# Substitutions in an antibody Fv against the protease Prp

The target is the ribosomal processing cysteine protease Prp from Acetoanaerobium.

Target sequence: MVKIVLKFKKNDINGVEISGHANSSEYGQDIVCASISGITQTILLGLIDILDGNIEYKIESGYLYFKLPDDLEPSMLEKVQVLTNTLRLGLDNIKENYSDYIYIRKEEV

Starting Fv, with heavy (H:) and light (L:) chains each numbered sequentially: VH: QVQLVQSGAEVKKPGASVKVSCKASGYDFIDYAIHWVRQAPGQGLEWMGYILLFVGFTKYNEKFKGKATMTSDTSASTAYMELSSLRSDDTAVYYCARGHPKNLAMMDYWGQGTTVTVSS VL: DIVMTQSPSTLSASVGDRVTITCKASQSIYKYLAWYQQKPGKAPKLLISDASTLESGVPSRFSGSGSGTEFTLTISSLQPDDFATYFCQQTHSTPLTFGQGTKLEIK

Folding the sequences together gives this model.
């Protein structure tokens, strides 16, 4: 079971925490884990690049976390929201097709 | 304890290449960025770029594009920086440094530095 | 590129003195500034992050302040171990850039 926590500040994703997506030996779950890892790492790379490294993140075996900076300029917040909303849509879509493998929770921060 | 251990001093002639290594220990190597920073004798610090180990992505200071090549061997927990076409003004101490967990643009642990001397 | 300008370039002080080092950015970098200490023949050591956050293990006599374009590092009561060169670094935009350094010498 891959556990995903989407952390919101008002209507905006402020951070993401993902666990249980590595070292799966079970059929079906290894494909889902690889998909989540690929999508999330691609989005994280994009966030690191547009924020010039001003982001908190942690990647371990079966764990990924990132938190956006506080008080982003409106133009930067707009760019960041494109990436974080794309991540949410991608994760929601995977969940819709593989609901037995994925749990997504939304938190206010 | 976090440690970054760099390869030893190098003396090179103009036109040569040098490859500096930076071996990490005491933490999970792929979880952090590695920066490269140079310091010419008696001078300040100059950021050269970083490598993101989880995907192998590199970002260079434009000044060093084509001059520096940053790579890694994740199985050896080692980052590398190669300088090509060395000139006398490439004489400096070269540091590797780990990106800070709260903001990777900051550098929380540094290697001891590698002196590269380019002399004719 | 964001130019970081430190002042003074050299500062002479005695043990027990309160010293202040300033760093000026060529454009607003908000709070995105770090301070490093470097002793001769050694690598830099991170002291202050985000303009004012003291890093773990750094003595409380060190403090940082400022935002926007002007920043200060203050040592409230100088100790013998504090004689070093200090660098500011903007963490706002790549290329990441450092100030030219302030050498703090014993008087």
């Amino acid at each position: 079971m891959v556990k995903i926590v989407l952390k919101f500040k008002k209507n905006d994703i402020n951070g993401v925490e993902i666990s249980g997506h590595a070292n799966s030996s079970e059929y079906g779950q290894d494909i889902v884990c690889a998909s989540i890892s690929g999508i999330t790492q691609t989005i994280l790379l994009g966030l690191i690049d547009i924020l010039d490294g001003n982001i908190e993140y942690k990647i371990e075996s079966g764990y990924l976390y990132f938190k956006l900076p506080d008080d982003l300029e409106p133009s930067m917040l707009e760019k960041v929201q494109v990436l974080t909303n794309t991540l949410r849509l991608g994760l929601d879509n995977i969940k819709e097709n593989y609901s037995d493998y994925i749990y997504i929770r939304k938190e206010e921060v | 304890q976090v440690q970054l251990v760099q390869s030893g001093a190098e003396v090179k002639k103009p036109g040569a290449s040098v490859k500096v290594s930076c071996k990490a220990s005491g933490y999970d190597f792929i979880d952090y960025a590695i920066h490269w920073v140079r310091q010419a004798p008696g001078q300040g610090l100059e950021w050269m770029g970083y490598i993101l180990l989880f995907v192998g992505f590199t970002k260079y200071n434009e000044k060093f594009k084509g001059k520096a090549t940053m790579t890694s061997d994740t199985s050896a927990s080692t980052a590398y920086m190669e300088l090509s076409s060395l000139r006398s003004d490439d004489t400096a101490v070269y540091y590797c440094a780990r990106g800070h967990p709260k903001n990777l643009a900051m550098m929380d642990y540094w290697g001891q530095g590698t002196t590269v001397t380019v002399s004719s | 590129d964001i130019v970081m300008t430190q002042s003074p370039s050299t500062l002479s002080a005695s043990v027990g003195d309160r010293v202040t080092i300033t760093c000026k950015a060529s454009q607003s970098i908000y709070k995105y500034l770090a301070w490093y200490q470097q002793k001769p023949g050694k690598a830099p050591k991170l002291l202050i992050s985000d303009a004012s956050t003291l890093e773990s293990g750094v003595p409380s006599r060190f403090s940082g302040s400022g935002s926007g374009t002007e920043f200060t590092l203050t040592i409230s009561s100088l100790q013998p171990d504090d004689f070093a060169t200090y660098f500011c670094q903007q963490t706002h935009s790549t290329p990441l850039t450092f100030g030219q350094g302030t050498k703090l010498e014993i008087k």

All structures and effects on binding are computed rather than measured, and may be mistaken.

## Mutant 1: L:p.Tyr32Gln

In the starting template, L:Tyr32 of CDR-L1 rests against target Asn54. What happens when glutamine replaces it?

Result: Predicted affinity increases, and this mutant becomes the template. L:Gln32 hydrogen-bonds to target Asn54, although the gain may come from removing a bulky ring from these surroundings rather than from the bond itself.

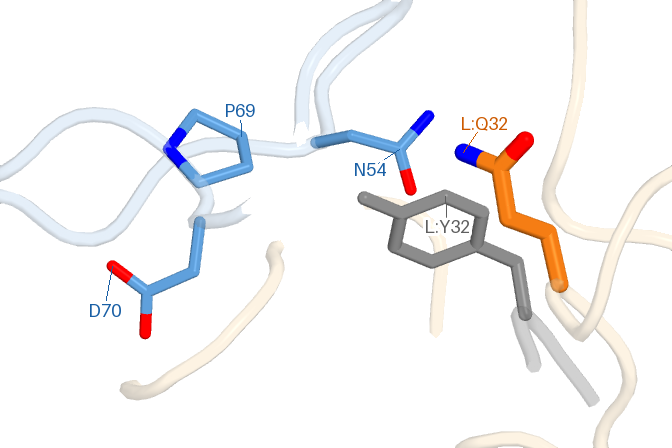
L:p.Tyr32Gln near target Asn54, Pro69 and Asp70, with the old side chain gray, the new one orange and target residues blue. Only one of the repeated predictions is pictured each time, with dashes for its possible hydrogen bonds; only those that persist from model to model count as bonds in the text.

## Mutant 2: H:p.Tyr50Asp

H:Tyr50 in CDR-H2 only grazes target Ile48. How does a short, acidic aspartate fare here?

Result: The calculation strongly disfavors it, and the template is unchanged. The mutant cannot be placed reliably on the target. The ring may support the surrounding loops, and a charge near hydrophobic target Ile48 could add a desolvation cost.

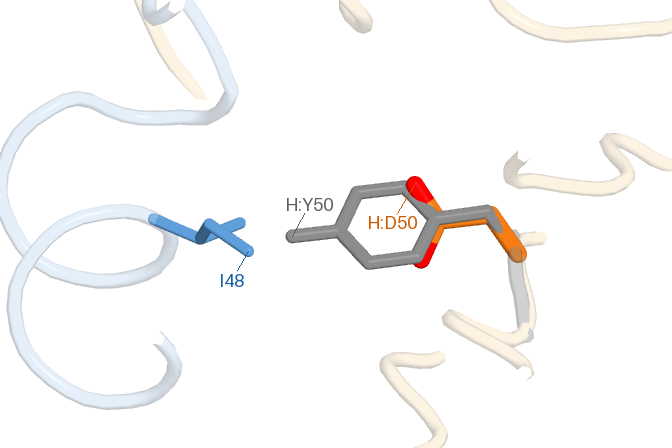
H:p.Tyr50Asp, superimposed on the template's pose, beside target Ile48.

## Mutant 3: H:p.Phe57Trp

H:Phe57 in CDR-H2 lies against Leu45 on a target helix. What does the larger ring system of tryptophan do?

Result: The substitution is predicted to be neutral, so phenylalanine stays. H:Trp57 still covers target Leu45 and also reaches Asp49. Either aromatic side chain seems to supply the useful hydrophobic contact, with the extra reach adding little.

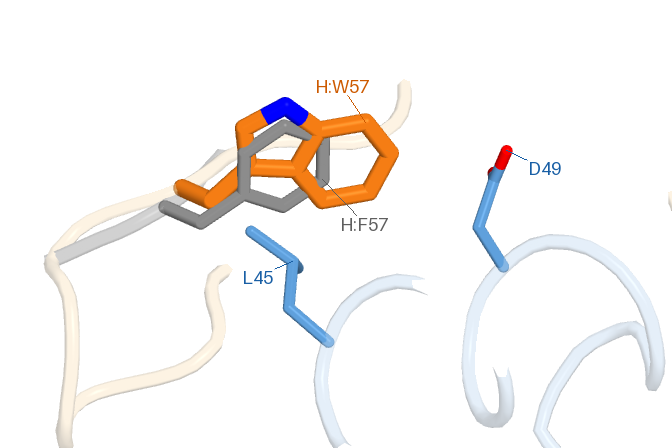
H:p.Phe57Trp with target Leu45 and Asp49.

## Mutant 4: H:p.Ala33Ile

H:Ala33 in CDR-H1 makes marginal contact with target Tyr57. What follows from enlarging it to isoleucine?

Result: The modelled interface deteriorates sharply, and alanine is retained. No dependable binding arrangement emerges. A plausible explanation is that the space accommodates a methyl group but not a larger, branched side chain.

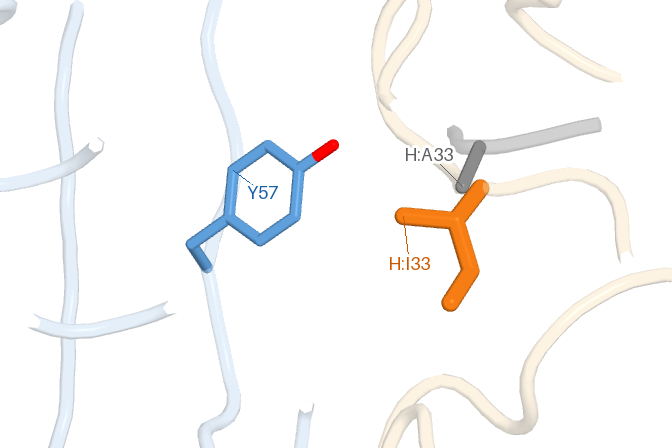
H:p.Ala33Ile beside target Tyr57.

## Mutant 5: H:p.Ala33Leu

Leucine branches farther from the backbone than isoleucine. How does it do in place of H:Ala33, at the edge of target Tyr57?

Result: It too is predicted to be highly deleterious and is dropped. The binding geometry is again uncertain. Since both shapes fail, size is a likelier problem than the position of the branch.

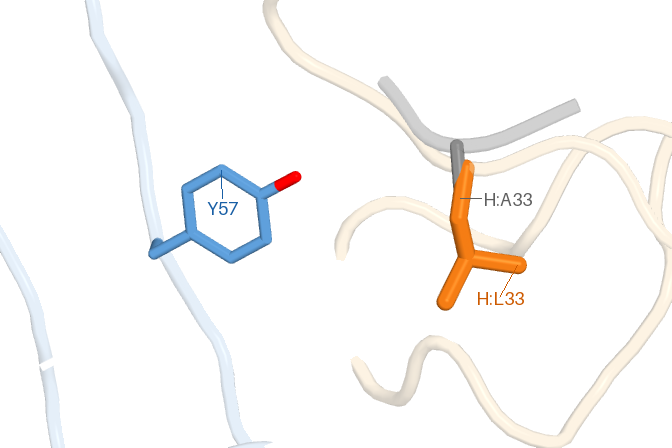
H:p.Ala33Leu beside target Tyr57.

## Mutant 6: H:p.Asp31Ser

In the template, H:Asp31 of CDR-H1 skims the target strand from Tyr57 to Glu60. What is the effect of a small, uncharged serine?

Result: The modelled interface improves, and serine joins the template. H:Ser31 hydrogen-bonds to the backbone of target Ile59. Its hydroxyl probably suits the exposed strand, and removing a negative charge near target Glu60 may also help.

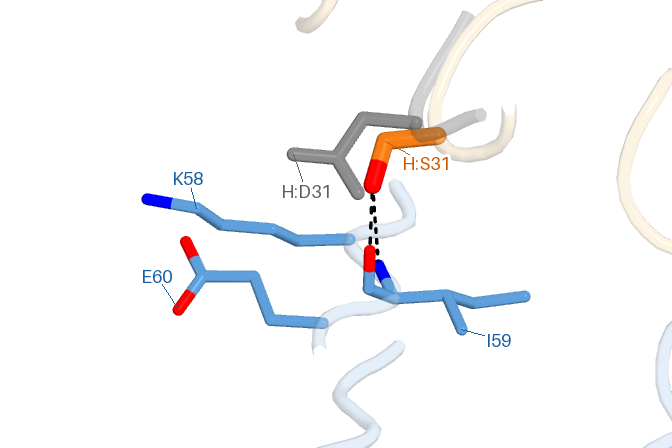
H:p.Asp31Ser with target Lys58, Ile59 and Glu60.

## Mutant 7: H:p.Tyr50Leu

H:Tyr50 has only a glancing contact with target Ile48. What happens with leucine, which is hydrophobic but not aromatic?

Result: Predicted affinity decreases greatly, so tyrosine remains. H:Leu50 has no persistent contact with the target. Together with the aspartate mutant, this suggests that tyrosine's size and shape support the binding site in a way its direct contact does not reveal.

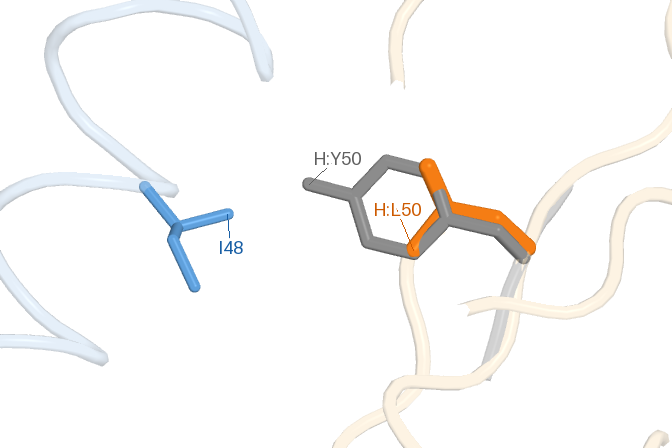
H:p.Tyr50Leu near target Ile48.

## Mutant 8: H:p.Asn103Met and H:p.Leu104Arg

In CDR-H3, H:Asn103 nestles against target Asn54 and hydrogen-bonds to it. H:Leu104 sits on target Gly53, and their backbones share a hydrogen bond. How do methionine and arginine, respectively, fare?

Result: The pair is strongly disfavored by the calculation and is discarded. H:Met103 touches target Asn54 without bonding to it, while H:Arg104 leaves target Gly53 to lie against Tyr57 and bond to its backbone. H:Lys102 loses its packing and salt bridge with target Glu56, and L:Gln32 its bond to target Asn54. The loop's polar network appears disrupted, though neither substitution can be blamed separately.

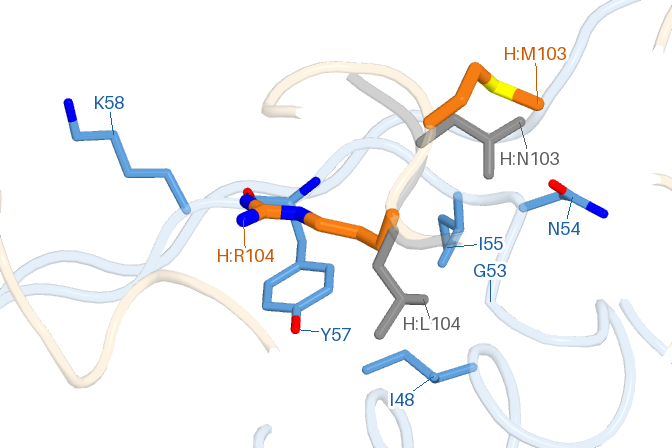
H:p.Asn103Met and H:p.Leu104Arg among target residues including Gly53, Asn54 and Tyr57.

## Mutant 9: L:p.Thr94Lys

L:Thr94 in CDR-L3 fits against target Asp52, hydrogen-bonding through both side chain and backbone. What does a positively charged lysine do opposite this acid?

Result: Predicted affinity decreases, and the template keeps threonine. L:Lys94 forms a salt bridge with target Asp52 and bonds to the backbone of target Asp49, but the original hydrogen bonds are gone. A flexible charge pair probably cannot compensate for threonine's close fit.

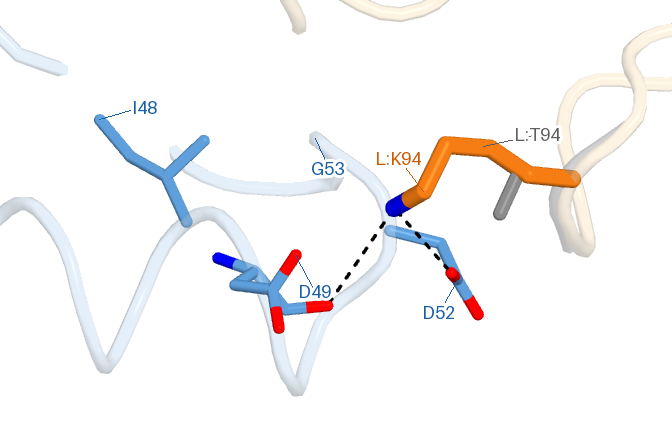
L:p.Thr94Lys with target Ile48, Asp49, Asp52 and Gly53.

## Mutant 10: L:p.Ser93Lys

The neighbouring L:Ser93 only brushes target Asp52. What if lysine goes here instead?

Result: Predicted affinity is essentially unchanged, and serine stays. L:Lys93 leans on target Asp52 without forming a salt bridge, which may be why the added charge brings little.

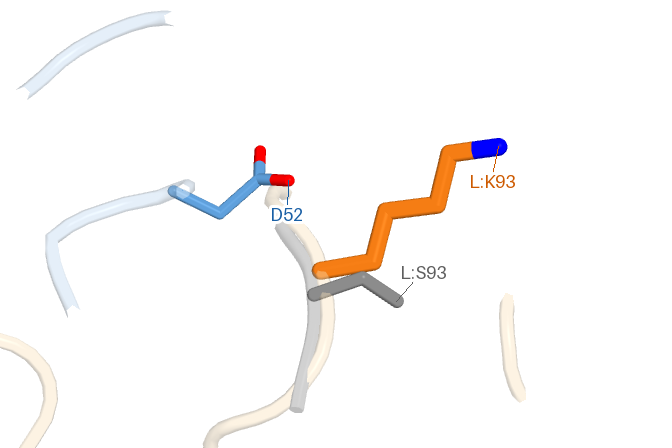
L:p.Ser93Lys beside target Asp52.

## Mutant 11: L:p.Gln32Leu

L:Gln32 hydrogen-bonds to target Asn54. How does leucine, similar in size but nonpolar, compare?

Result: The calculation has no clear preference, so glutamine is kept. L:Leu32 makes only faint contact with target Asn54. The hydrogen bond therefore looks dispensable and is unlikely to explain the gain in mutant 1 by itself.

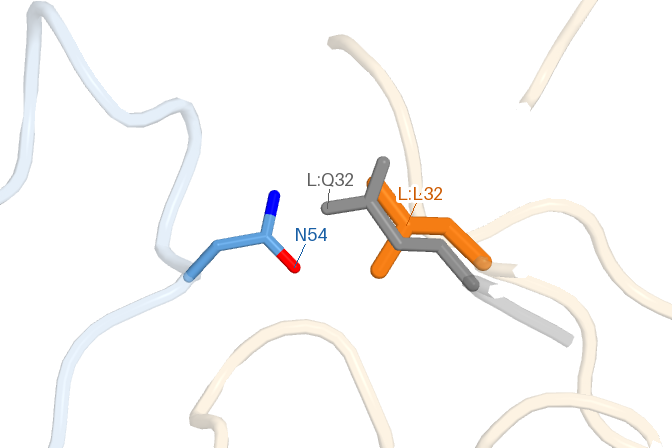
L:p.Gln32Leu beside target Asn54.

## Mutant 12: H:p.Ala105Asn and L:p.Ser93Lys

H:Ala105 in CDR-H3 lightly meets the target loop from Asp52 to Asn54, and L:Ser93 just reaches target Asp52. What do asparagine and lysine, respectively, do together?

Result: The combination is predicted to be deleterious and is not adopted. H:Asn105 bonds to the backbone of target Asp52 and presses on Gly53, while L:Lys93 stays peripheral. H:Asp28 gains contact with target Glu60, but H:Lys59 loses its salt bridge to target Asp49, and L:Tyr30 its packing against target Glu73. Because the lysine alone is neutral, the asparagine is the likelier cause, perhaps by shifting the binder.

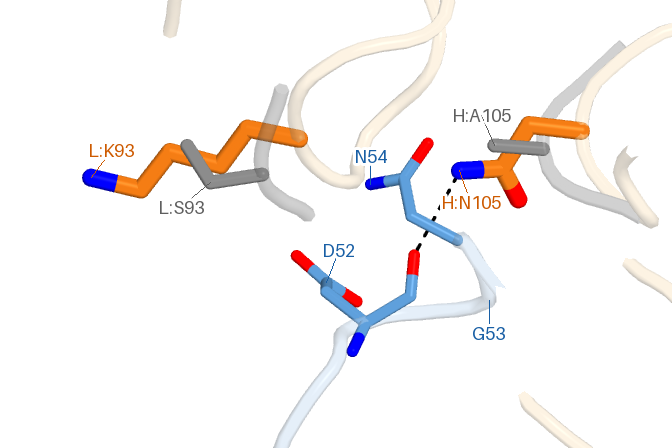
H:p.Ala105Asn and L:p.Ser93Lys with target Asp52, Gly53 and Asn54.

## Mutant 13: L:p.Tyr30Ile

L:Tyr30 in CDR-L1 lies along target Glu73 and hydrogen-bonds to it. What is the effect of isoleucine, which has neither ring nor hydroxyl?

Result: The modelled interface neither improves nor deteriorates appreciably, and the template stands. L:Ile30 scarcely reaches target Glu73, suggesting that tyrosine's interactions there contribute little overall.

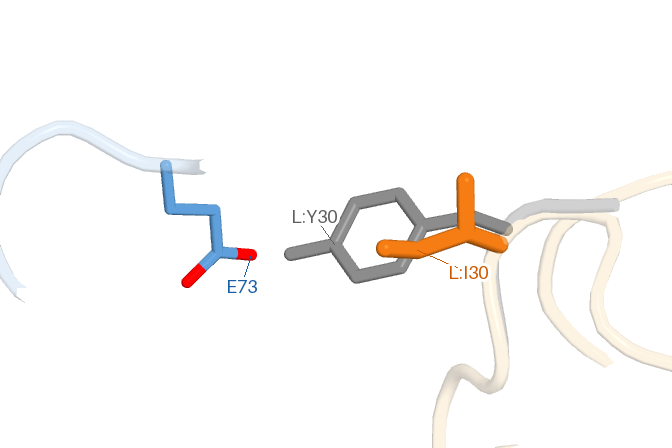
L:p.Tyr30Ile near target Glu73.

## Mutant 14: H:p.Leu52Met and L:p.Gln32Glu

H:Leu52 in CDR-H2 sits against target Ile48, and L:Gln32 bonds to target Asn54. What happens when the first becomes methionine and the second glutamate?

Result: There is a large decrease in predicted affinity, and neither substitution is kept. H:Met52 contacts target Leu45 as well as Ile48, L:Glu32 hardly engages target Asn54, and H:Phe54 loses contact with target Tyr57. Methionine may disturb the hydrophobic cluster, or glutamate may be repelled by this acidic face of the target. The mutant does not separate these possibilities.

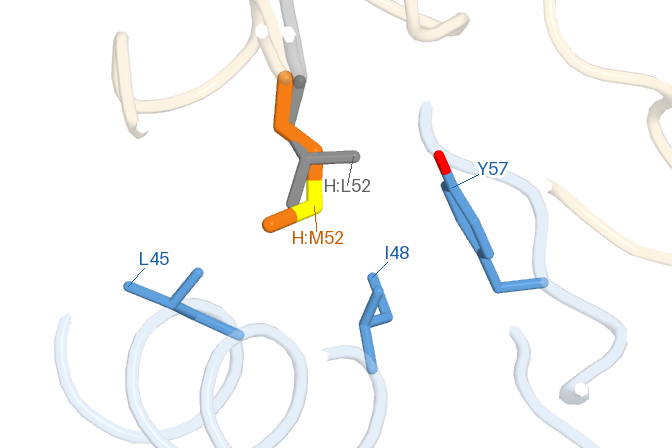
H:p.Leu52Met with target Leu45, Ile48 and Tyr57.

## Mutant 15: H:p.Pro101Ala

H:Pro101 in CDR-H3 is in slight contact with target Glu56 and Tyr57. What comes of loosening its backbone with alanine?

Result: The change is predicted to be neutral, and proline is retained. H:Ala101 makes the same slight contacts, so the loop apparently holds its shape without proline's rigidity.

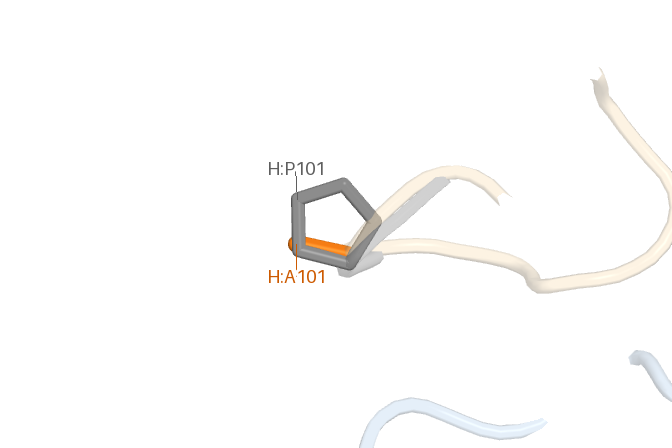
H:p.Pro101Ala, with no target residue near enough to be drawn.

## Mutant 16: L:p.Tyr30Arg and L:p.Leu96Tyr

L:Tyr30 touches and hydrogen-bonds to target Glu73, whereas L:Leu96 in CDR-L3 has no consistent target contact. How do arginine and tyrosine, respectively, fare?

Result: The calculation favors the pair, and both enter the template. L:Arg30 hydrogen-bonds to the backbone of target Asp71, and L:Tyr96 to that of target Asp52. The backbone of L:His92 loses its bond to target Asn54, and L:Thr94 its packing against target Asp52. The new bonds, perhaps helped by positive charge near an acidic loop, seem to outweigh these losses, but neither substitution is tested alone.

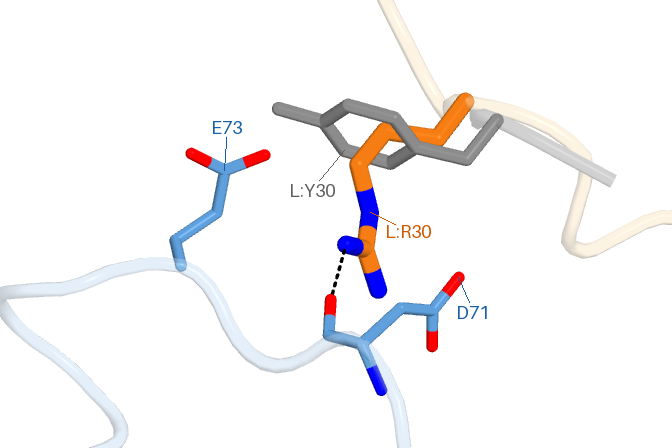
L:p.Tyr30Arg with target Asp71 and Glu73.

## Mutant 17: L:p.Gln32Tyr

In this template, L:Gln32 only grazes target Asn54. What does restoring the original tyrosine do?

Result: Predicted affinity stays about level, and glutamine remains. L:Tyr32 rests on target Asn54 and hydrogen-bonds to target Asp71, which also gains salt bridges from L:Arg30 and L:Lys31. These additions may offset whatever the ring costs in the starting design, so its effect seems to depend on its neighbours.

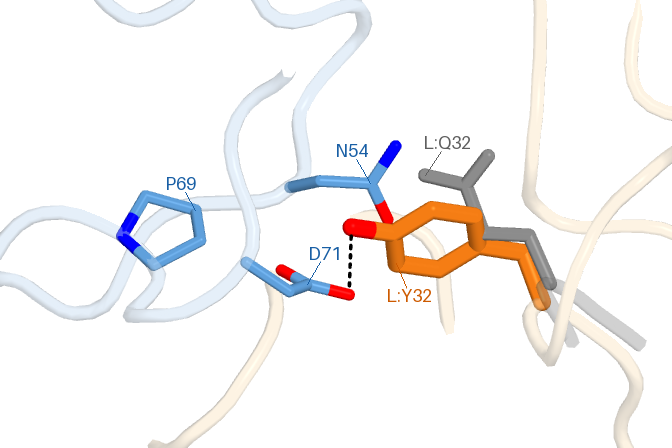
L:p.Gln32Tyr with target Asn54, Pro69 and Asp71.

## The final design

Mutant 16 is the best overall, carrying H:p.Asp31Ser, L:p.Tyr30Arg, L:p.Tyr32Gln and L:p.Leu96Tyr. The calculation strongly favors it over the starting Fv, and its interface is modelled with confidence.

Final sequence: VH: QVQLVQSGAEVKKPGASVKVSCKASGYDFISYAIHWVRQAPGQGLEWMGYILLFVGFTKYNEKFKGKATMTSDTSASTAYMELSSLRSDDTAVYYCARGHPKNLAMMDYWGQGTTVTVSS VL: DIVMTQSPSTLSASVGDRVTITCKASQSIRKQLAWYQQKPGKAPKLLISDASTLESGVPSRFSGSGSGTEFTLTISSLQPDDFATYFCQQTHSTPYTFGQGTKLEIK

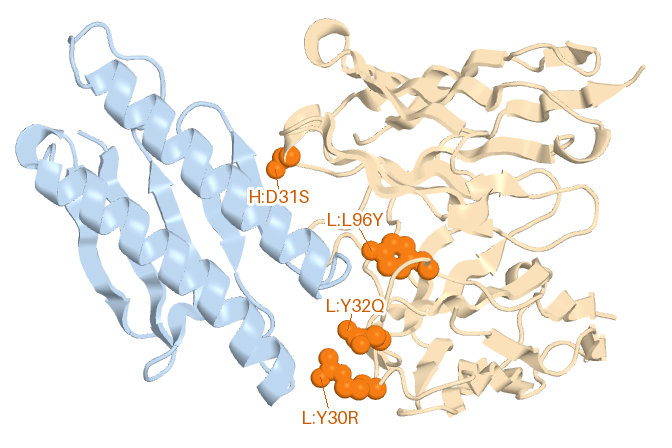
The final complex, with the target pale blue, the binder pale orange and side chains that differ from the start as orange spheres.

## What this target wants from a binder

The predictions favor designs with a hydrophobic CDR-H2 against the target helix. H:Leu52 meets target Ile48, an aromatic residue at H:57 covers target Leu45, and H:Phe54 spans target Gln41, Leu44, Ile48, Tyr57 and Ile59. Nearby, H:Lys59 and H:Lys102 pair with target Asp49 and Glu56, respectively.

Along the target loop from Asp52 to Asn54, the favored design supplies closely fitted hydrogen bonds from H:Asn103, L:Thr94, L:Tyr96 and the backbones of H:Leu104 and L:Thr91. A small hydroxyl side chain is preferred at H:31, and arginine at L:30 is favored together with tyrosine at L:96. Position L:32 accepts several uncharged side chains, depending on context.

The predictions argue against enlarging H:Ala33 or replacing H:Tyr50, however little they touch the target. They also disfavor lysine at L:94 and the paired substitutions tried at H:103 and H:104, H:52 and L:32, and H:105 and L:93. In each of these cases, new contacts come at the expense of existing ones, and predicted affinity decreases.